Biochemist: The target is a bacterial KTSC domain-containing protein: MGRIKVSSSNIASIGYEPNSRVLEIEFINGAVYQYSDVPKLVYEGLMAASSHGSFLDKNIKKAGYLYRRIG

The starting binder is a nanobody: EVQLVESGGGLVQPGGSLRLSCAASGFDFEYSIMSWVRQAPGKGLEWVATIYPVGNLTDYVDSVQGRFTISRDNAKKSLYLQMNSLRAEDTAVYYCARATGGSGGSVRYIYKRGQGTLVTVSS

Backbone model:
């Protein structure tokens, strides 16, 4: 999955596959996580957010999406 | 401690309406994906509807689309299901649930559910 580098203290890059609705997050420490069944609107909100890290924490991590570490 | 308490179930005739409520406590309700699931007598759990915290996006199982409306009130930490045009096949125990995304009717991502409220649709 392709990822876009972002300016964040916590997140290195963000990718999204709209057909499978998988959100992929690479963290600065090198960890890579995939979040399942993420609506496109949520991904768009993350990319437009003033703080990628804050949006991720509040609207993705706390929301209860199933996730897995892949890297 | 996470708690979910459903109410509003009852006996109703076909074509009738009911509104289910769920009082939530013990977690960040306003940031959580919430769902209604149901279990008909002798059957497994069926996903009914999901509401996301972002944009208040909603999704429904096809059999209830256009008849049921999921909604939430974050200030009251409450989840609702308005059920219109009820049918006999809607008879089930309805559960309020913390769940991951509900697209496609899956119940495998249920973190927590309440004790349920019985809805009986019968003449």
């Amino acid at each position: 999955m392709g990822r876009i580098k972002v300016s964040s203290s916590n997140i290195a890059s963000i990718g999204y596959e709209p057909n499978s609705r998988v959100l992929e997050i690479e963290f600065i420490n090198g960890a890579v996580y995939q979040y399942s069944d993420v609506p496109k609107l949520v991904y768009e909100g993350l990319m437009a957010a003033s703080s990628h890290g804050s949006f991720l924490d509040k609207n993705i991590k706390k929301a209860g999406y199933l996730y897995r570490r892949i890297g | 401690e996470v708690q979910l308490v459903e109410s509003g179930g009852g006996l109703v005739q076909p074509g009738g309406s009911l509104r289910l409520s769920c009082a939530a406590s013990g977690f960040d309700f306003e940031y959580s994906i919430m769902s209604w699931v149901r279990q008909a007598p002798g059957k497994g759990l069926e996903w009914v509807a999901t509401i996301y915290p972002v944009g208040n996006l909603t999704d429904y199982v096809d059999s209830v689309q256009g008849r049921f409306t999921i909604s939430r009130d974050n200030a009251k930490k409450s989840l609702y299901l308005q059920m219109n045009s009820l049918r006999a096949e809607d008879t089930a125990v309805y559960y309020c649930a913390r769940a991951t995304g509900g697209s496609g009717g899956s119940v495998r991502y249920i973190y927590k559910r309440g004790q349920g409220t019985l809805v009986t649709v019968s003449s």

Where do they meet?

Structural biologist: On the target's helices and loops. Numbering each chain sequentially, without an antibody scheme, the binder's CDR1 lies against target Lys58, Lys62, Ala63 and Tyr65, CDR2 against Pro39, Leu41, Val42, Asn59 and Tyr65, and CDR3 against Gly64 and Leu66. Nothing here is measured; every structure and outcome is predicted.

Biochemist: Does L57Q+Y109M compromise recognition of the target?

Structural biologist: No, predicted recognition improves. Gln57 rests against target Pro39 and Leu41 as leucine did, while Met109 only grazes target Leu66, where tyrosine packed. Binder Asp59 gains a salt bridge to target Arg21, which may help. This mutant can't separate the replacements, and both enter the best design so far, the basis for each next comparison.

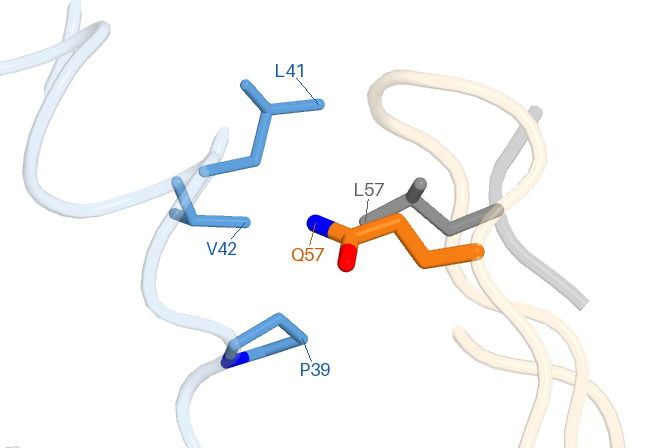
L57Q beside target Pro39, Leu41 and Val42, with the old side chain gray, the new one orange and target residues blue. Here and below, any dashes link polar atoms that lie close in one sampled model; some don't hold up in repeat predictions, and the text doesn't count them.

Biochemist: With Q57L+G105S+R108E+I110M, would the complex be more or less stable?

Structural biologist: Much less stable, by prediction, with no reliable binding arrangement. Binder Gly105 and Ile110 had no lasting contacts, but Arg108 formed a salt bridge with target Asp37. Glutamate could repel that carboxylate, though four simultaneous replacements obscure the cause.

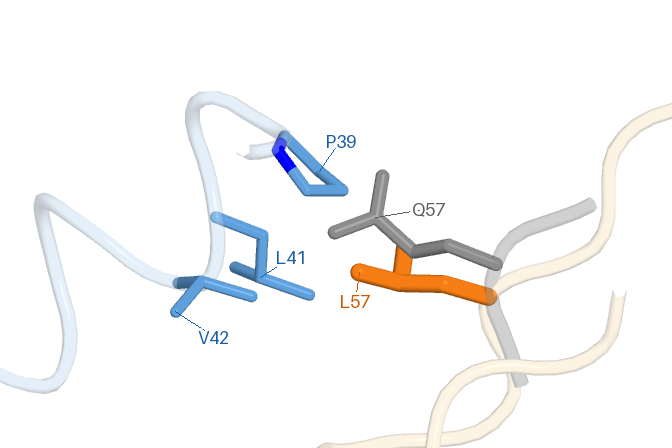
Q57L beside target Pro39, Leu41 and Val42.

Biochemist: I only have budget for mutants that improve binding. Does Y111N qualify?

Structural biologist: It doesn't; predicted binding goes down. Tyr111 lay against target Gly64 and hydrogen-bonded to its backbone. Asparagine, probably too short, keeps no steady contact, and binder Gln57 also loses target Pro39.

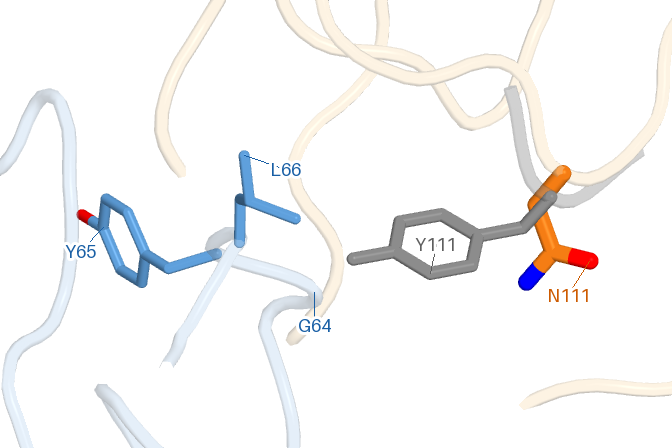
Y111N beside target Gly64, Tyr65 and Leu66.

Biochemist: Does Y52K compromise recognition?

Structural biologist: Yes, severely, in the prediction. Tyr52 packed against target Pro39 and Tyr65 and hydrogen-bonded to Arg21. The mutant can't be placed with confidence, perhaps because lysine removes the ring and brings a positive charge near that arginine.

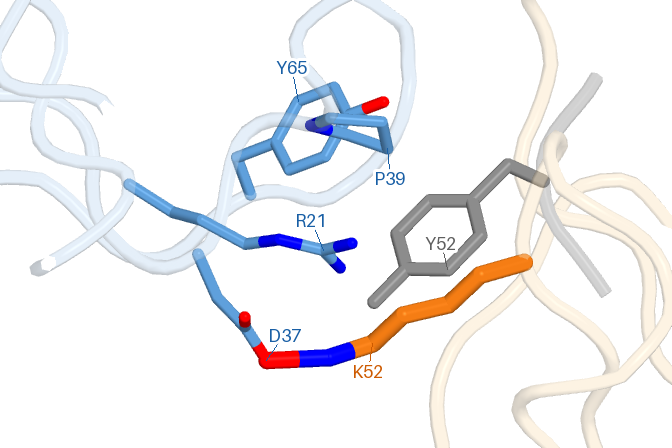
Y52K beside target Arg21, Asp37, Pro39 and Tyr65.

Biochemist: Would Y31R make the complex more or less stable?

Structural biologist: Far less stable, as modelled, with no convincing fit. Tyr31 lay along target Lys58 and Lys62. A ring suits their hydrocarbon stems, whereas arginine probably repels their charged tips.

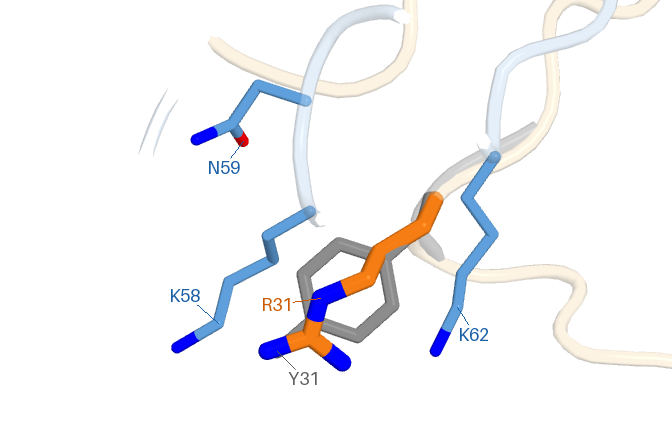
Y31R laid onto the earlier pose, with target Lys58, Asn59 and Lys62.

Biochemist: Does Q57L alone earn a place in my budget?

Structural biologist: No, predicted binding falls steeply. Gln57 contacted target Pro39 and Leu41, and with leucine the binder's placement becomes uncertain. Yet leucine touched both in the starting design, so the contacts don't explain this. Context may matter, since this mutant carries Met109.

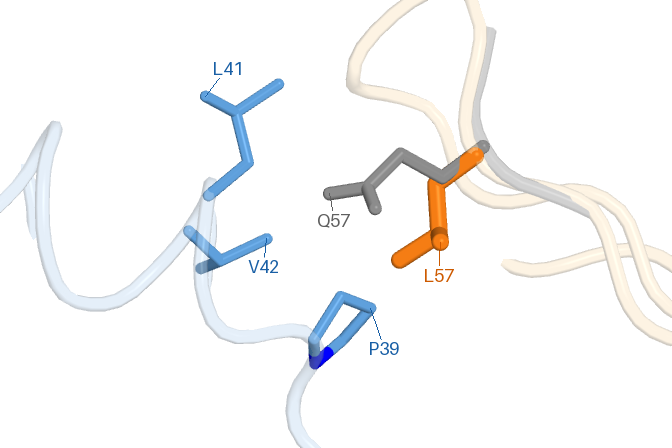
Q57L laid onto the earlier pose, with target Pro39, Leu41 and Val42.

Biochemist: Does Y31W+S32G+G55A+D59N compromise recognition?

Structural biologist: Yes, predicted recognition suffers badly, leaving no dependable pose. Tryptophan may crowd target Lys58 and Lys62, and neutralizing binder Asp59 forfeits its salt bridge to target Arg21. Ser32 only brushed target Lys62 and Ala63, as Gly55 did Leu41. No single replacement can be blamed.

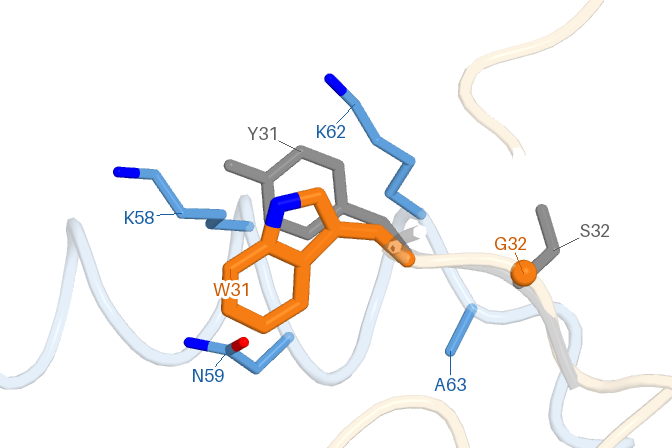
Y31W+S32G laid onto the earlier pose, with target Lys58, Asn59, Lys62 and Ala63.

Biochemist: Is the complex more or less stable with Q57L+I110M?

Structural biologist: Much less stable, computationally, and its geometry is unresolved. Gln57 touched target Pro39 and Leu41, whereas Ile110 had no regular partner. Met110 evidently doesn't rescue Q57L.

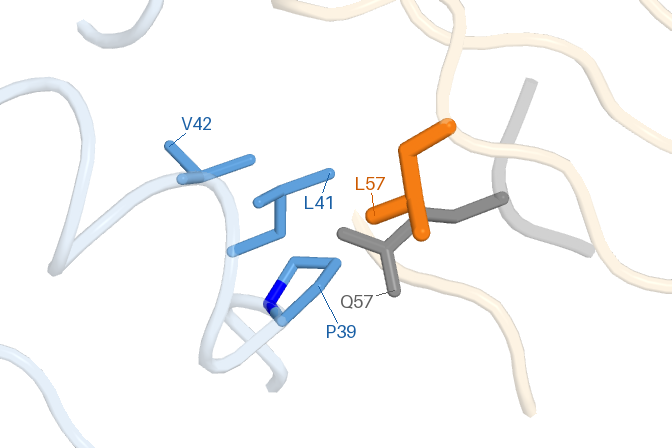
Q57L beside target Pro39, Leu41 and Val42.

Biochemist: Does R108W+M109Y qualify for funding?

Structural biologist: It doesn't; expected binding drops sharply, and no trustworthy pose emerges. Tryptophan cannot reproduce Arg108's salt bridge to target Asp37, while Met109 had only a glancing contact with target Leu66 to lose.

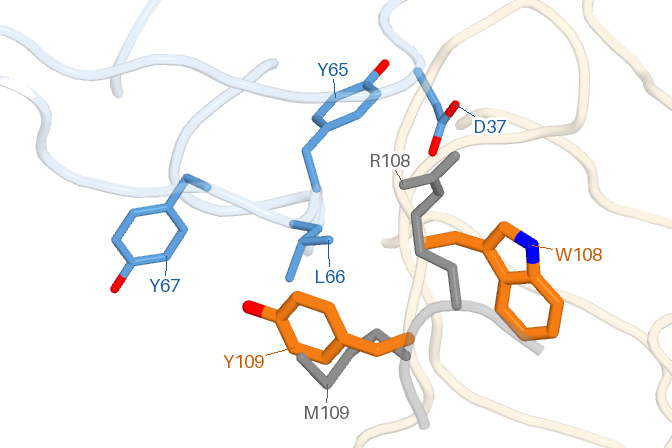
R108W+M109Y laid onto the earlier pose, with target Asp37, Tyr65, Leu66 and Tyr67.

Biochemist: Does M109Y alone compromise recognition?

Structural biologist: No, predicted recognition improves, making this the best design so far. Tyr109 holds no steady contact where methionine grazed target Leu66, so the benefit may be indirect. Binder Val54 gains packing against target Phe55, and binder Thr100 against Leu66, although Arg108 loses its packing against target Asp37. This also implicates R108W in the previous result.

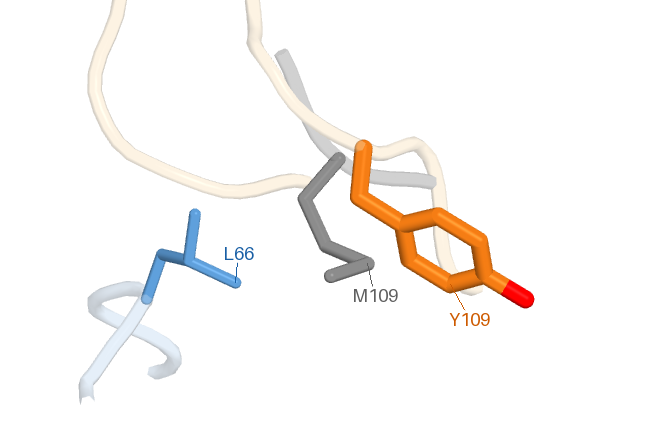
M109Y beside target Leu66.

Biochemist: Would V54A+Q57L make that complex more or less stable?

Structural biologist: Far less stable, in the prediction, with no settled placement. Val54 nestled against target Val42, Phe55 and Asn59, a space alanine probably underfills. Replacing Gln57 beside target Pro39 and Leu41 may contribute too.

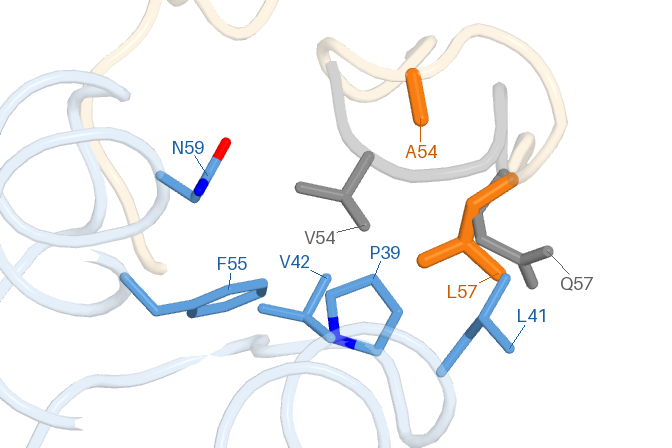
V54A+Q57L laid onto the earlier pose, with target Pro39, Leu41, Val42, Phe55 and Asn59.

Biochemist: Does A99T make my budget?

Structural biologist: It doesn't; predicted binding is about flat, so Ala99 stays. Alanine skimmed target Gly64, and threonine skims Ala63 as well, apparently too lightly to matter.

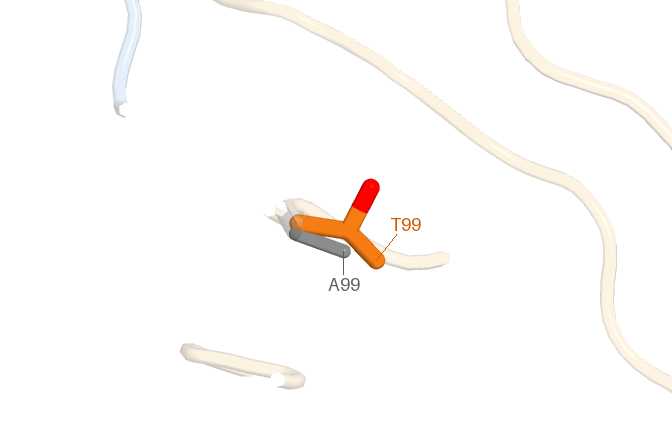
A99T, with no target residue close enough to draw.

Biochemist: Does P53I compromise recognition?

Structural biologist: Yes, modelled recognition is far worse, without a credible pose. Pro53 scarcely touched target Ala63, so contacts explain little. Proline may shape CDR2 to position its neighbors Tyr52 and Val54.

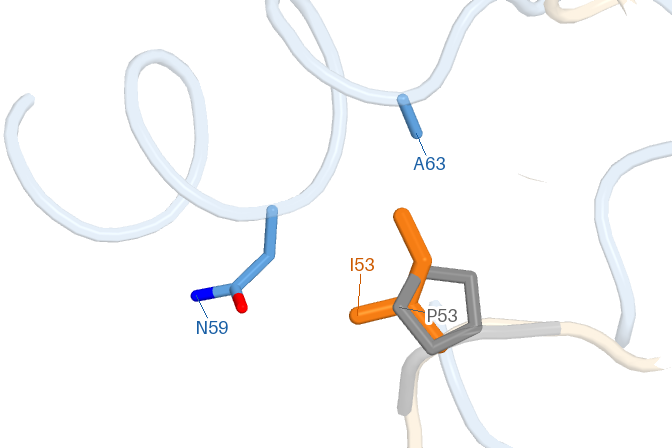
P53I laid onto the earlier pose, with target Asn59 and Ala63.

Biochemist: More or less stable with V54A+Q57L+T100S+Y111L?

Structural biologist: Much less stable, as computed, and the binder shifts. Ala54 makes a backbone hydrogen bond to target Asn59, Leu57 trades target Pro39 for Val42, Ser100 leaves target Leu66, and Leu111 loses target Gly64. Some new packing appears, but binder Asp28 loses its salt bridge to Lys62, and binder Ile33 and Tyr52 lose hydrogen bonds to Ala63 and Arg21, respectively. The packing seemingly can't replace those polar links.

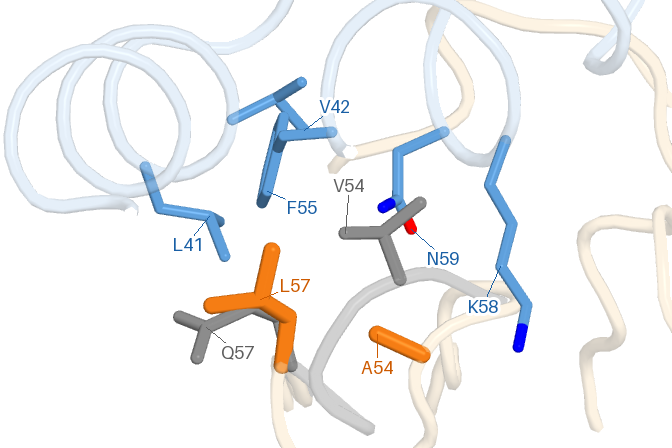
V54A+Q57L, the old binder laid onto the new pose, with target Leu41, Val42, Phe55, Lys58 and Asn59.

Biochemist: Does V54L qualify as an improvement?

Structural biologist: No, predicted binding goes far down. Leucine keeps target Phe55 but loses Val42 and Asn59. Both side chains are hydrophobic, so valine's compact, branched shape probably matters.

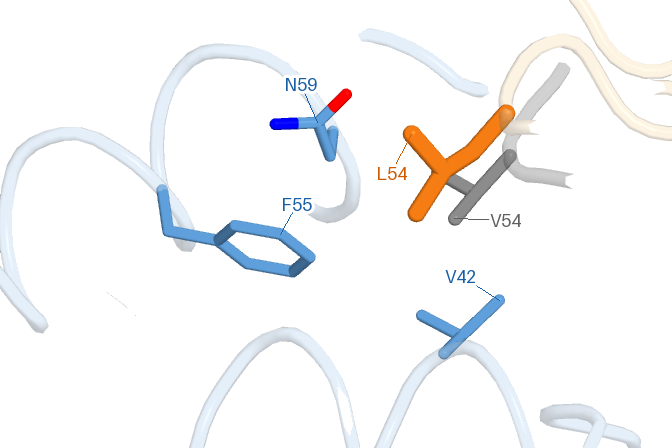
V54L beside target Val42, Phe55 and Asn59.

Biochemist: Does Q57L+A99T+T100S+S103R compromise recognition?

Structural biologist: No, predicted recognition improves, and all four are kept. Ser103 hydrogen-bonded to target Asp37; the longer Arg103 reaches the backbone of target Asn19. Ser100 retains target Leu66, Thr99 brushes target Ala63 and Gly64, and Leu57 keeps target Pro39 but not Leu41.

Binder Arg108 and Tyr109 regain packing against Asp37 and Leu66, respectively, while both polar links to target Arg21 and the Val54 contact with target Phe55 disappear. A better-seated CDR3 may offset those losses, but no replacement can take sole credit.

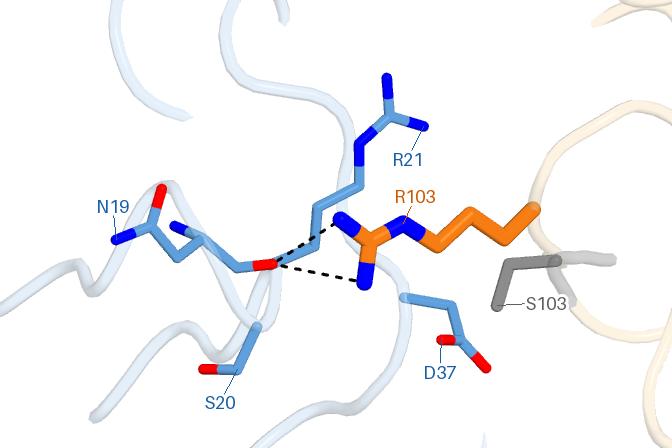
S103R beside target Asn19, Ser20, Arg21 and Asp37.

Biochemist: Which design ranks highest overall?

Structural biologist: That one, predicted to be far better than the start, with moderate confidence in its interface: EVQLVESGGGLVQPGGSLRLSCAASGFDFEYSIMSWVRQAPGKGLEWVATIYPVGNLTDYVDSVQGRFTISRDNAKKSLYLQMNSLRAEDTAVYYCARTSGGRGGSVRYIYKRGQGTLVTVSS

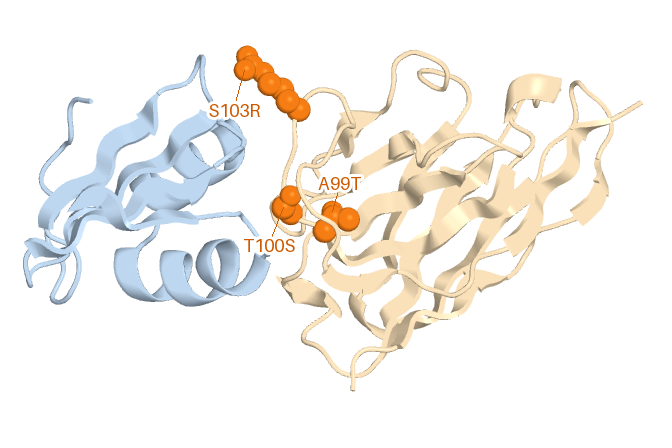
The whole final complex, target pale blue and binder pale orange, with side chains that differ from the start as orange spheres.

Biochemist: So what does this target want from a binder?

Structural biologist: The predictions favor three binder tyrosines: Tyr31 against target Lys58 and Lys62, Tyr52 against Pro39 and Tyr65, and Tyr111 reaching the Gly64 backbone. They also favor binder Pro53, a compact Val54 against target Val42 and Asn59, and tyrosine over methionine at binder position 109.

Charges pair up, binder Asp28 with target Lys62 and binder Arg108 with target Asp37. Binder Ile33 and Arg103 hydrogen-bond to the target backbone, though none of these four is tested alone. Binder position 57 depends on context: glutamine is preferred in isolation, but leucine is accommodated alongside Thr99, Ser100 and Arg103.

The predictions argue against positive charges at binder positions 31 and 52, isoleucine at 53, a longer side chain at 54, a short one at 111, and giving up the arginine at 108.